One aspartate stands out on our target, a DUF6878 domain-containing protein from Alphaproteobacteria: it carries a negative charge on a helix, with isoleucine, valine and tyrosine for neighbours.

The target sequence: MTNPSDSSATDSCQSDWEAKRAAQEQLHAELQPLNKAALFDALAVARVTHVVVSFDGYGDSGQIENVEVKAGETVVVMPEAMIEVAEAVWDQPAPNRTTISVADEIDRLVYDLLTDTHCGWENNDGAYGDFTFDVAERTITLDYNERYTASENYTHTF

The starting binder, an antibody Fv: VH: EVQLVQSGAEVKKPGESLKISCKGSGYSYRNPWVGWVRQMPGKGLEWMGIINLGDSNTRYSPSFQGQVTISADKSISTAYLQWSSLKASDTAMYYCARFIFSLSSGRYLDYWGQGTLVTVSS VL: QSVLTQPPSVSGAPGQRVTISCTGSSSNIGAGQSVHWYQQLPGTAPKLLIYGNNRRPSGVPDRFSGSKSGTSASLAITGLQSEDEADYYCQSSLVSTIQLVFGGGTKLTVL

Predicted starting complex, target first:
């Protein structure tokens, strides 16, 4: 998605709001790779090789019971390491800088990626899938499955 | 820090309209959901609905669908709760709160506004 | 009528342990939905106390704890203090919607 809407706003008030929105979107796009890098660095320091996050938009398990963390072939517990992240916020141009756990950043990043690729994934029928974090390759792969309801139409004339 | 500041208390008569506000600050650009909760005098908490401040996507509790309007002005990070015609039974405290959607922890309200007392009496 | 059932009141002496139950159904807690708890001190807004069944926000003392099993959840408060006197609400959600459901609330009295 590389083509911003270029309707030339001539009204200064509307143009100011659109510029602020675009700035915050751009800031988010710049921060997300840095936050991702901080996450992968912390996972590497903890010798984690893979994280698999399974989600289901229907259900909220209340726990990440489907999070599997591996160090090579060994299943390990999620590292308790803390990382610094930066987030765009609505009411100021400067980002908010905070310290959060690896687990919390994984949750936030997965939600961001779902929003970026499949907004509305939590709707009535929902969706499910897996995110695979490959620490050596520094990639996140989403396997996404969408549920839907279909109907059939029949017409009869008598 | 995340803050939700609500408009002041209101005293109204039945049949009047009202729009109350909830201005948010310090919360993340990517997760701008705000929820509304009613608390009638001496009673518990009731879920009313939510709105995304970014795109105005709005979802209502069935009990409140058609009874109130939830809206937003994203340019000032403000959500609104609005009645076209108040009833005496609308007398309550109304809270806004930041709504969190978390894959690991579920759906909950982590920061609450101070509340807006609405009194509707003849 | 609340969707989640809580006792209307509980009491305890300072230093004791109290628990507050929250009973749901197969359409919410029993379907795997998380349980959250709010503390409402007299004359104030609710405050998040426990989220995701058993997690504490920053600033909430570890004498507050939560658990979930089957269709029910429990809030435990150990080392009870007079400032714990408040109303406590559990909250969960319905499967397949963004609908939140609250318990009816429990008044905790510290004797």
């Amino acid at each position: 998605m590389t083509n911003p809407s270029d309707s030339s706003a001539t009204d200064s008030c509307q143009s100011d709001w659109e510029a602020k929105r675009a700035a915050q979107e751009q800031l988010h796009a710049e921060l997300q790779p840095l936050n991702k890098a901080a996450l992968f660095d912390a996972l590497a320091v903890a010798r984690v090789t893979h994280v698999v996050v399974s989600f289901d938009g229907y259900g909220d398990s209340g726990q990440i019971e489907n999070v599997e963390v591996k160090a090579g072939e060994t299943v390990v517990v999620m590292p308790e390491a803390m990382i610094e992240v930066a987030e765009a916020v609505w009411d100021q141009p400067a980002p908010n800088r905070t310290t959060i756990s690896v687990a919390d950043e994984i949750d936030r990043l997965v939600y961001d990626l779902l929003t970026d690729t499949h907004c509305g994934w939590e709707n009535n029928d929902g969706a499910y899938g897996d995110f695979t974090f490959d620490v050596a390759e520094r990639t996140i792969t989403l396997d996404y499955n969408e549920r839907y309801t279909a109907s059939e139409n029949y017409t009869h004339t008598f | 820090e995340v803050q939700l500041v609500q408009s002041g208390a209101e005293v109204k008569k039945p049949g009047e309209s009202l729009k109350i506000s909830c201005k948010g600050s310090g919360y993340s650009y990517r997760n701008p959901w705000v929820g509304w909760v009613r608390q009638m005098p001496g009673k518990g908490l009731e879920w009313m609905g939510i709105i995304n401040l970014g795109d105005s996507n709005t979802r209502y509790s069935p009990s409140f669908q058609g009874q109130v309007t939830i809206s937003a002005d994203k340019s000032i990070s403000t959500a609104y709760l609005q009645w076209s015609s108040l009833k005496a039974s609308d007398t309550a405290m109304y809270y806004c709160a930041r709504f969190i959607f978390s894959l690991s922890s579920g759906r909950y309200l982590d920061y609450w506004g101070q509340g807006t007392l609405v009194t509707v009496s003849s | 009528q609340s969707v989640l059932t809580q006792p209307p009141s509980v009491s305890g002496a300072p230093g004791q342990r109290v628990t507050i139950s929250c009973t749901g159904s197969s359409s919410n807690i029993g379907a795997g939905q998380s349980v959250h708890w709010y503390q409402q001190l007299p004359g104030t807004a609710p405050k998040l106390l426990i989220y995701g069944n058993n997690r504490r926000p920053s600033g909430v003392p570890d004498r507050f704890s939560g658990s979930k099993s089957g269709t029910s959840a429990s809030l435990a408060i150990t080392g009870l203090q007079s400032e714990d006197e408040a109303d406590y609400y559990c909250q969960s959600s319905l499967v397949s919607t963004i609908q939140l459901v609250f318990g009816g609330g429990t008044k905790l009295t510290v004797l």

That aspartate is Asp107. Target residues go unprefixed, while binder residues carry HC or LC for the heavy or light chain. Numbering runs sequentially along each chain and follows no antibody scheme. All structures and binding outcomes here are computational estimates, and none has been measured.

## Variant 1: HC R30D

With HC R30D applied, predicted binding is reduced. The edit reverses a charge in CDR-H1, which may be unwelcome on this acidic target. Neither version can be placed reliably, so contacts offer no explanation. The start remains the working design.

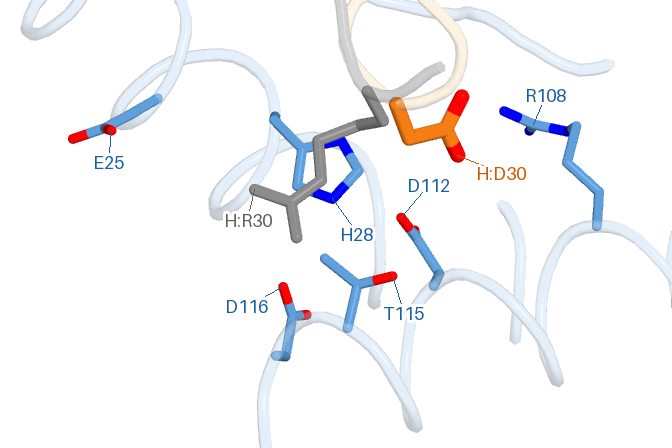
HC R30D, with the old side chain gray, the new one orange, and target residues including Glu25, Asp112 and Asp116 blue. In every panel, a dashed line is a polar contact in that particular model; the description keeps to bonds found in a majority of the models.

## Variant 2: HC S104L

In the HC S104L variant, the binder's modelled hold is far stronger. A previously uncertain complex now takes a definite shape, with the CDR-H3 leucine against Ile64 and Asp107 and its backbone hydrogen-bonded to Asp107. The larger, nonpolar side chain probably gives the loop an anchor. The edit joins the working design.

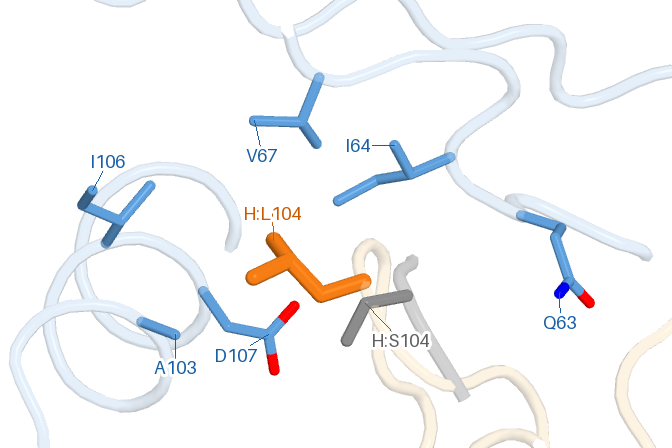
HC S104L with Ile64, Val67, Ile106 and Asp107.

## Variant 3: HC N57D

HC N57D appears to impair predicted binding severely. The CDR-H2 asparagine only grazes Asn123, yet aspartate leaves the binder without a reliable placement. So light a contact hardly explains the loss, though the added negative charge might. The asparagine stays.

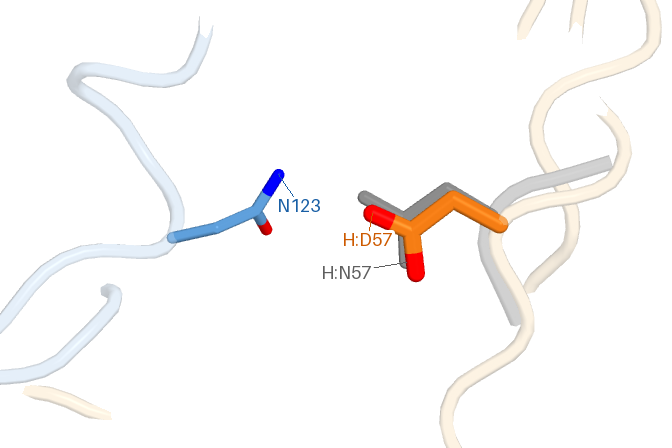
HC N57D near Asn123, with the variant laid onto the earlier design's pose.

## Variant 4: HC S105F

For HC S105F, the computed call is far better. This CDR-H3 serine has no lasting partner, whereas phenylalanine lies against Ala103, Asp104 and Asp107 on the helix. The binder shifts, bringing HC Leu103 onto Val53 and Phe55, and HC Leu104 onto Val53. The extra packing seems to outweigh a lost salt bridge between LC Arg55 and Asp104. This edit is carried forward.

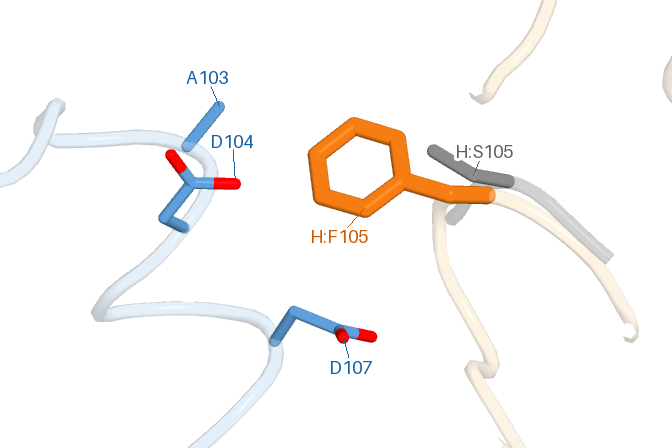
HC S105F with Ala103, Asp104 and Asp107.

## Variant 5: HC F105T

Relative to the working design, HC F105T reduces predicted binding sharply. Threonine makes a backbone hydrogen bond with Gly62, and the LC Arg55 salt bridge returns. But the ring's packing on the helix is gone, and both neighbouring leucines lose some contact. Like serine, threonine is probably too small to cover this surface, so phenylalanine stays.

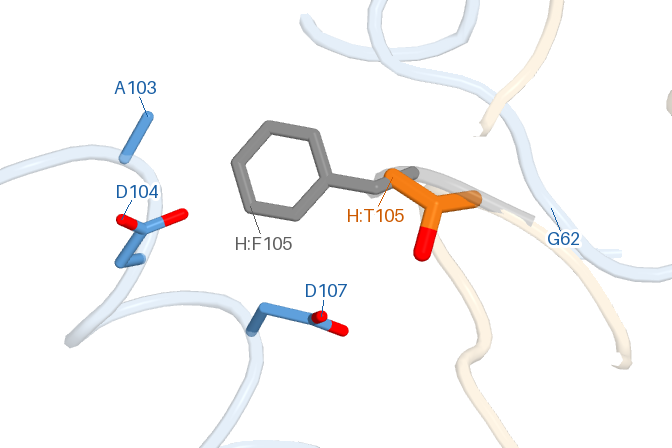
HC F105T with Gly62, Ala103, Asp104 and Asp107.

## Variant 6: HC Y29I

Under HC Y29I, computed affinity hardly moves. The CDR-H1 tyrosine hydrogen-bonds to Glu25 and nestles among Gln24, His28, Ala88 and Trp90. Isoleucine gives up that bond and His28, but adds Val89 and a backbone hydrogen bond with Ala88. The trade looks even, and the edit is not kept.

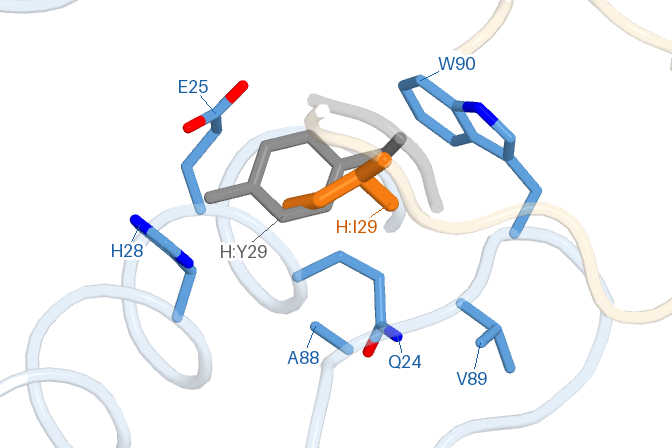
HC Y29I among Glu25, His28, Ala88, Val89 and Trp90.

## Variant 7: HC F101R

With HC F101R applied, binding is expected to weaken. The CDR-H3 phenylalanine rests on Tyr111 and Glu122. Arginine keeps both, adding a salt bridge to Glu122 and a hydrogen bond to the Asp60 backbone. However, the binder shifts, breaking hydrogen bonds from HC Trp33 to Tyr111 and HC Arg59 to Asn123. Accommodating the charge may cost more than it earns, and the edit is dropped.

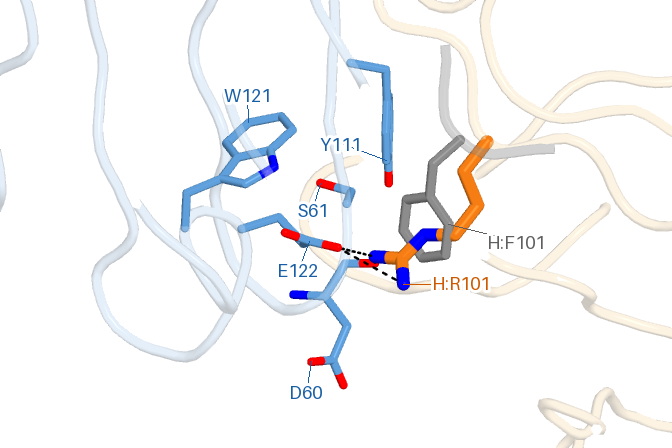
HC F101R with Asp60, Tyr111 and Glu122.

## Variant 8: LC I98R

In the LC I98R variant, the predicted hold is essentially unchanged. The CDR-L3 isoleucine just brushes Glu122, while arginine forms a salt bridge with Asp125. Competition from water, or the packing lost by HC Leu103 and HC Leu104, may cancel the gain. The working design keeps isoleucine.

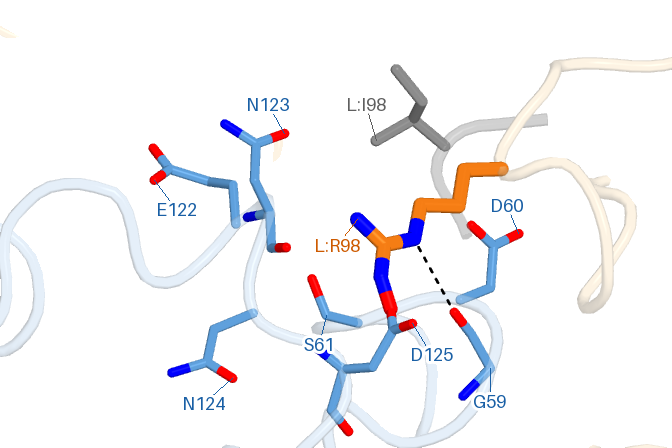
LC I98R near Glu122 and Asp125.

## Variant 9: HC F101Y

HC F101Y appears to have no real effect on modelled binding. Tyrosine stays against Glu122 and exchanges Tyr111 for Trp121 as its other partner. An uncharged ring presumably does much the same job with or without a hydroxyl. Phenylalanine is retained.

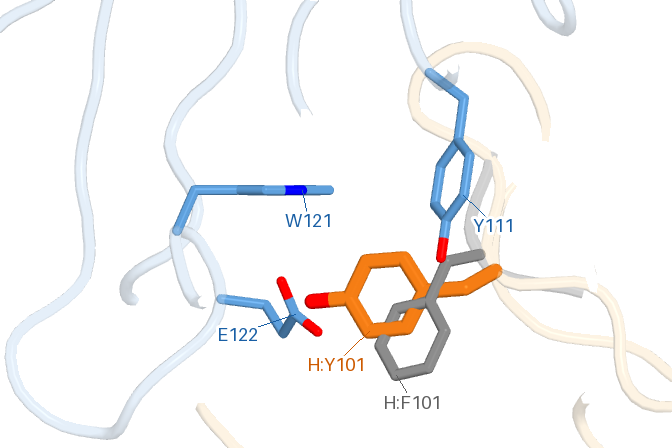
HC F101Y with Tyr111, Trp121 and Glu122.

## Variant 10: HC F101K

For HC F101K, the predicted call is worse. Lysine preserves the Tyr111 contact and pairs with the charge of Glu122, but the binder moves, and HC Trp33 and HC Arg59 lose the same hydrogen bonds as with arginine. The repeat suggests that positive charge fits poorly here, even beside an acid. The edit is set aside.

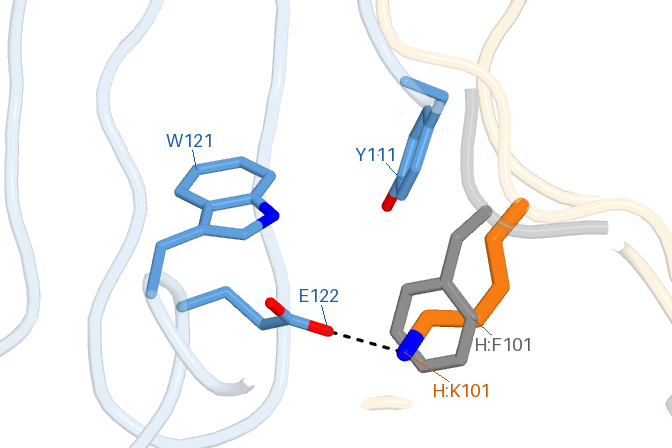
HC F101K with Tyr111, Trp121 and Glu122.

## Variant 11: HC F101L

What HC F101L does to predicted binding is essentially nothing. Leucine covers Tyr111 and Glu122 as phenylalanine does, and also reaches Trp121. The position seems to want uncharged bulk, aromatic or otherwise. The working design is unchanged.

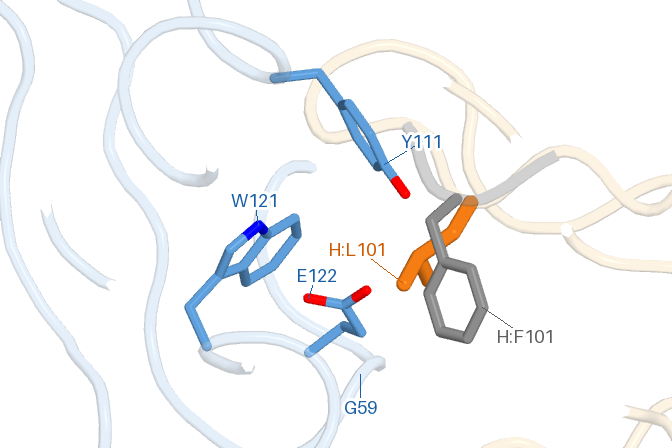
HC F101L with Tyr111, Trp121 and Glu122.

## Variant 12: HC L104N

Under HC L104N, computed affinity drops steeply. In the working design, this leucine sits among Val53, Val67, Ala103, Ile106 and Asp107. Asparagine makes no persistent contact, and the binder shifts. It is close to leucine in size, so the likely problem is a polar amide facing a mostly oily patch. Leucine stays.

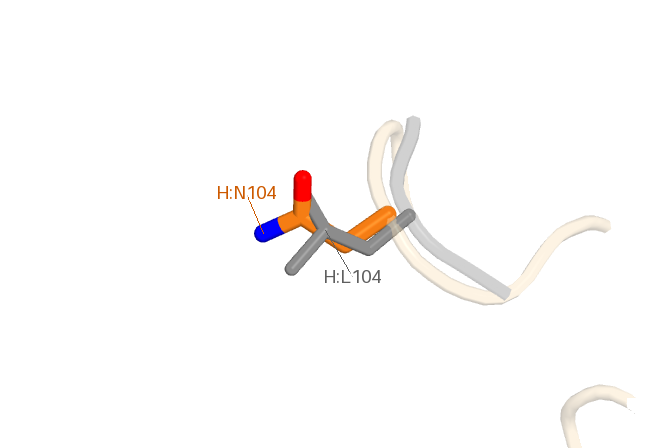
HC L104N, with the old binder laid onto the new pose and no target residue close enough to draw.

## Variant 13: HC L103F

With HC L103F applied, modelled binding is reduced. This CDR-H3 leucine reaches into a hydrophobic pocket of Val53, Phe55, Val110, Leu114, Trp121 and Phe131. Phenylalanine picks up Tyr111 but loses the strand residues Val53 and Phe131 as the binder repositions. The rigid ring may be too broad to seat as deeply, and it is not adopted.

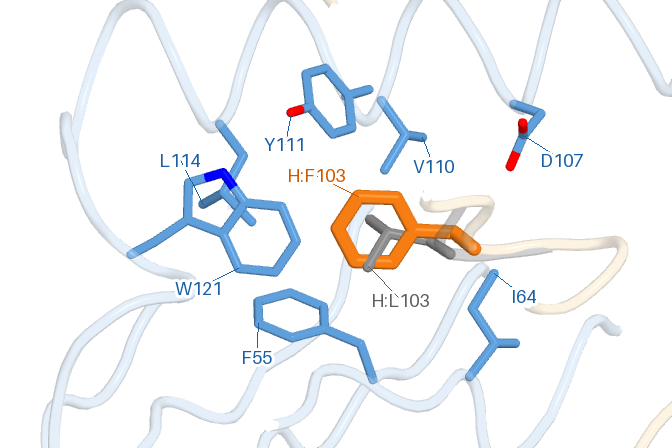
HC L103F among Phe55, Val110, Tyr111, Leu114 and Trp121.

## Variant 14: LC S96M

In the LC S96M variant, the expected hold is about the same. The CDR-L3 serine leans on Tyr58 and hydrogen-bonds to its backbone, while methionine only skims Tyr58, Asp60 and Asp125. The serine's bond may matter little, or a new one from HC Arg30 to His28 may compensate. Serine remains.

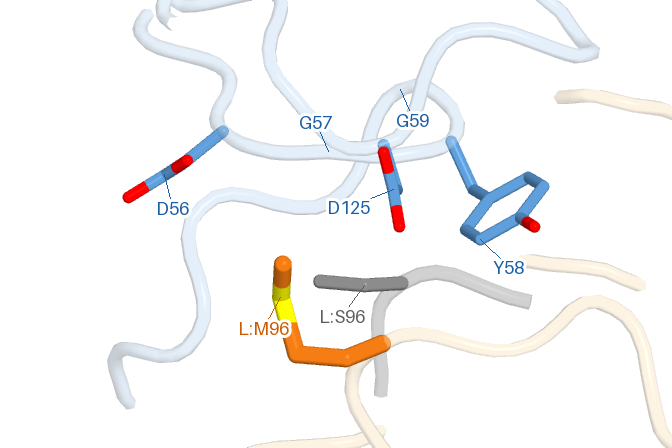
LC S96M near Tyr58, Gly59 and Asp125.

## Variant 15: HC N31R

HC N31R appears to improve predicted binding. Both residues touch Tyr111 from CDR-H1, and some interactions elsewhere disappear, including the hydrogen bond from HC Trp33 to Tyr111. The contacts don't explain the gain, although longer-range attraction to the acidic target could contribute. The edit enters the working design.

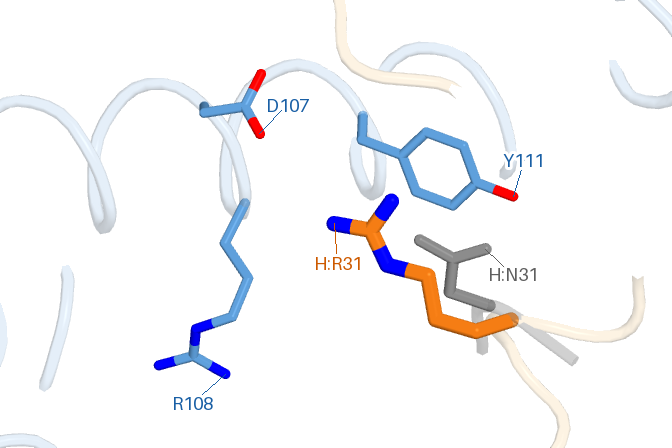
HC N31R with Asp107, Arg108 and Tyr111.

## Variant 16: HC R107D

For HC R107D, the computed call is far worse. The CDR-H3 arginine hydrogen-bonds to the backbone of Gly59, and with aspartate no dependable complex emerges. An aspartate side chain cannot donate that bond, and nearby Asp60 may repel it. Arginine is kept.

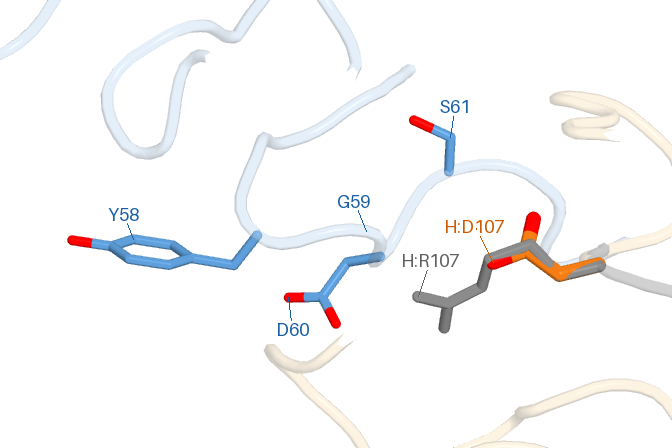
HC R107D near Tyr58, Gly59, Asp60 and Ser61, with the variant laid onto the earlier design's pose.

## Variant 17: HC R107N

Relative to the working design, HC R107N greatly reduces predicted binding. Asparagine loses the Gly59 bond and finds no stable replacement. The binder shifts, shedding contacts in CDR-H1 and CDR-H2. Since a neutral residue also fares badly, arginine's reach or positive charge probably matters in itself. The edit is discarded.

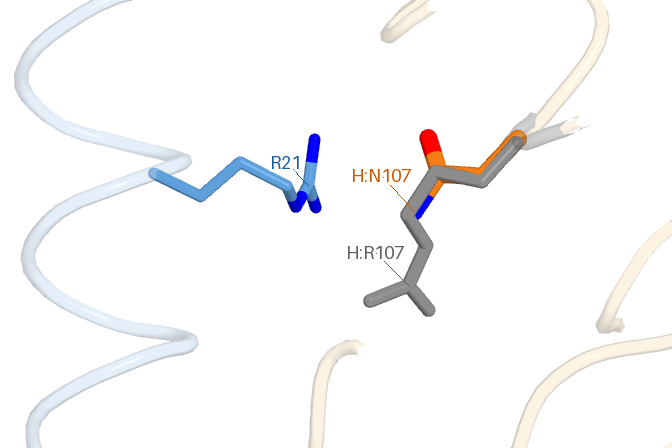
HC R107N with Arg21, the old binder laid onto the new pose.

## What the target wants

The best design overall carries HC N31R/S104L/S105F and is predicted to bind far better than the start, with a confidently modelled interface.

Its sequence: VH: EVQLVQSGAEVKKPGESLKISCKGSGYSYRRPWVGWVRQMPGKGLEWMGIINLGDSNTRYSPSFQGQVTISADKSISTAYLQWSSLKASDTAMYYCARFIFSLLFGRYLDYWGQGTLVTVSS VL: QSVLTQPPSVSGAPGQRVTISCTGSSSNIGAGQSVHWYQQLPGTAPKLLIYGNNRRPSGVPDRFSGSKSGTSASLAITGLQSEDEADYYCQSSLVSTIQLVFGGGTKLTVL

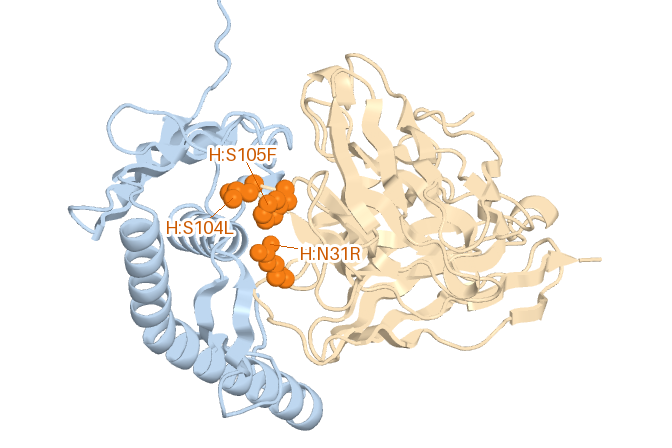
The whole final complex, with the target pale blue, the binder pale orange and the HC N31R/S104L/S105F side chains as orange spheres.

The predictions favor a hydrophobic tip on CDR-H3. HC Leu103 fills the pocket around Phe55 and Trp121, HC Leu104 covers Val53, Val67 and Ile106, and HC Phe105 lays its ring on the helix. Asp107 ties the loop down through hydrogen bonds to HC Ser102 and both leucine backbones. At HC 101, phenylalanine, tyrosine and leucine serve about equally.

Around that core, the models favor arginine at HC 30, HC 31 and HC 107. In the final complex, HC Arg30 forms salt bridges with Glu25, Asp112 and Asp116, HC Arg31 rests on Tyr111, and HC Arg107 reaches the Gly59 backbone. HC 29, LC 96 and LC 98 each tolerate the one replacement tried.

The predictions argue against aspartate at HC 30, HC 57 or HC 107, asparagine at HC 107, small polar residues at HC 104 or HC 105, and phenylalanine at HC 103. They also disfavor positive charge at HC 101, even though it makes a salt bridge.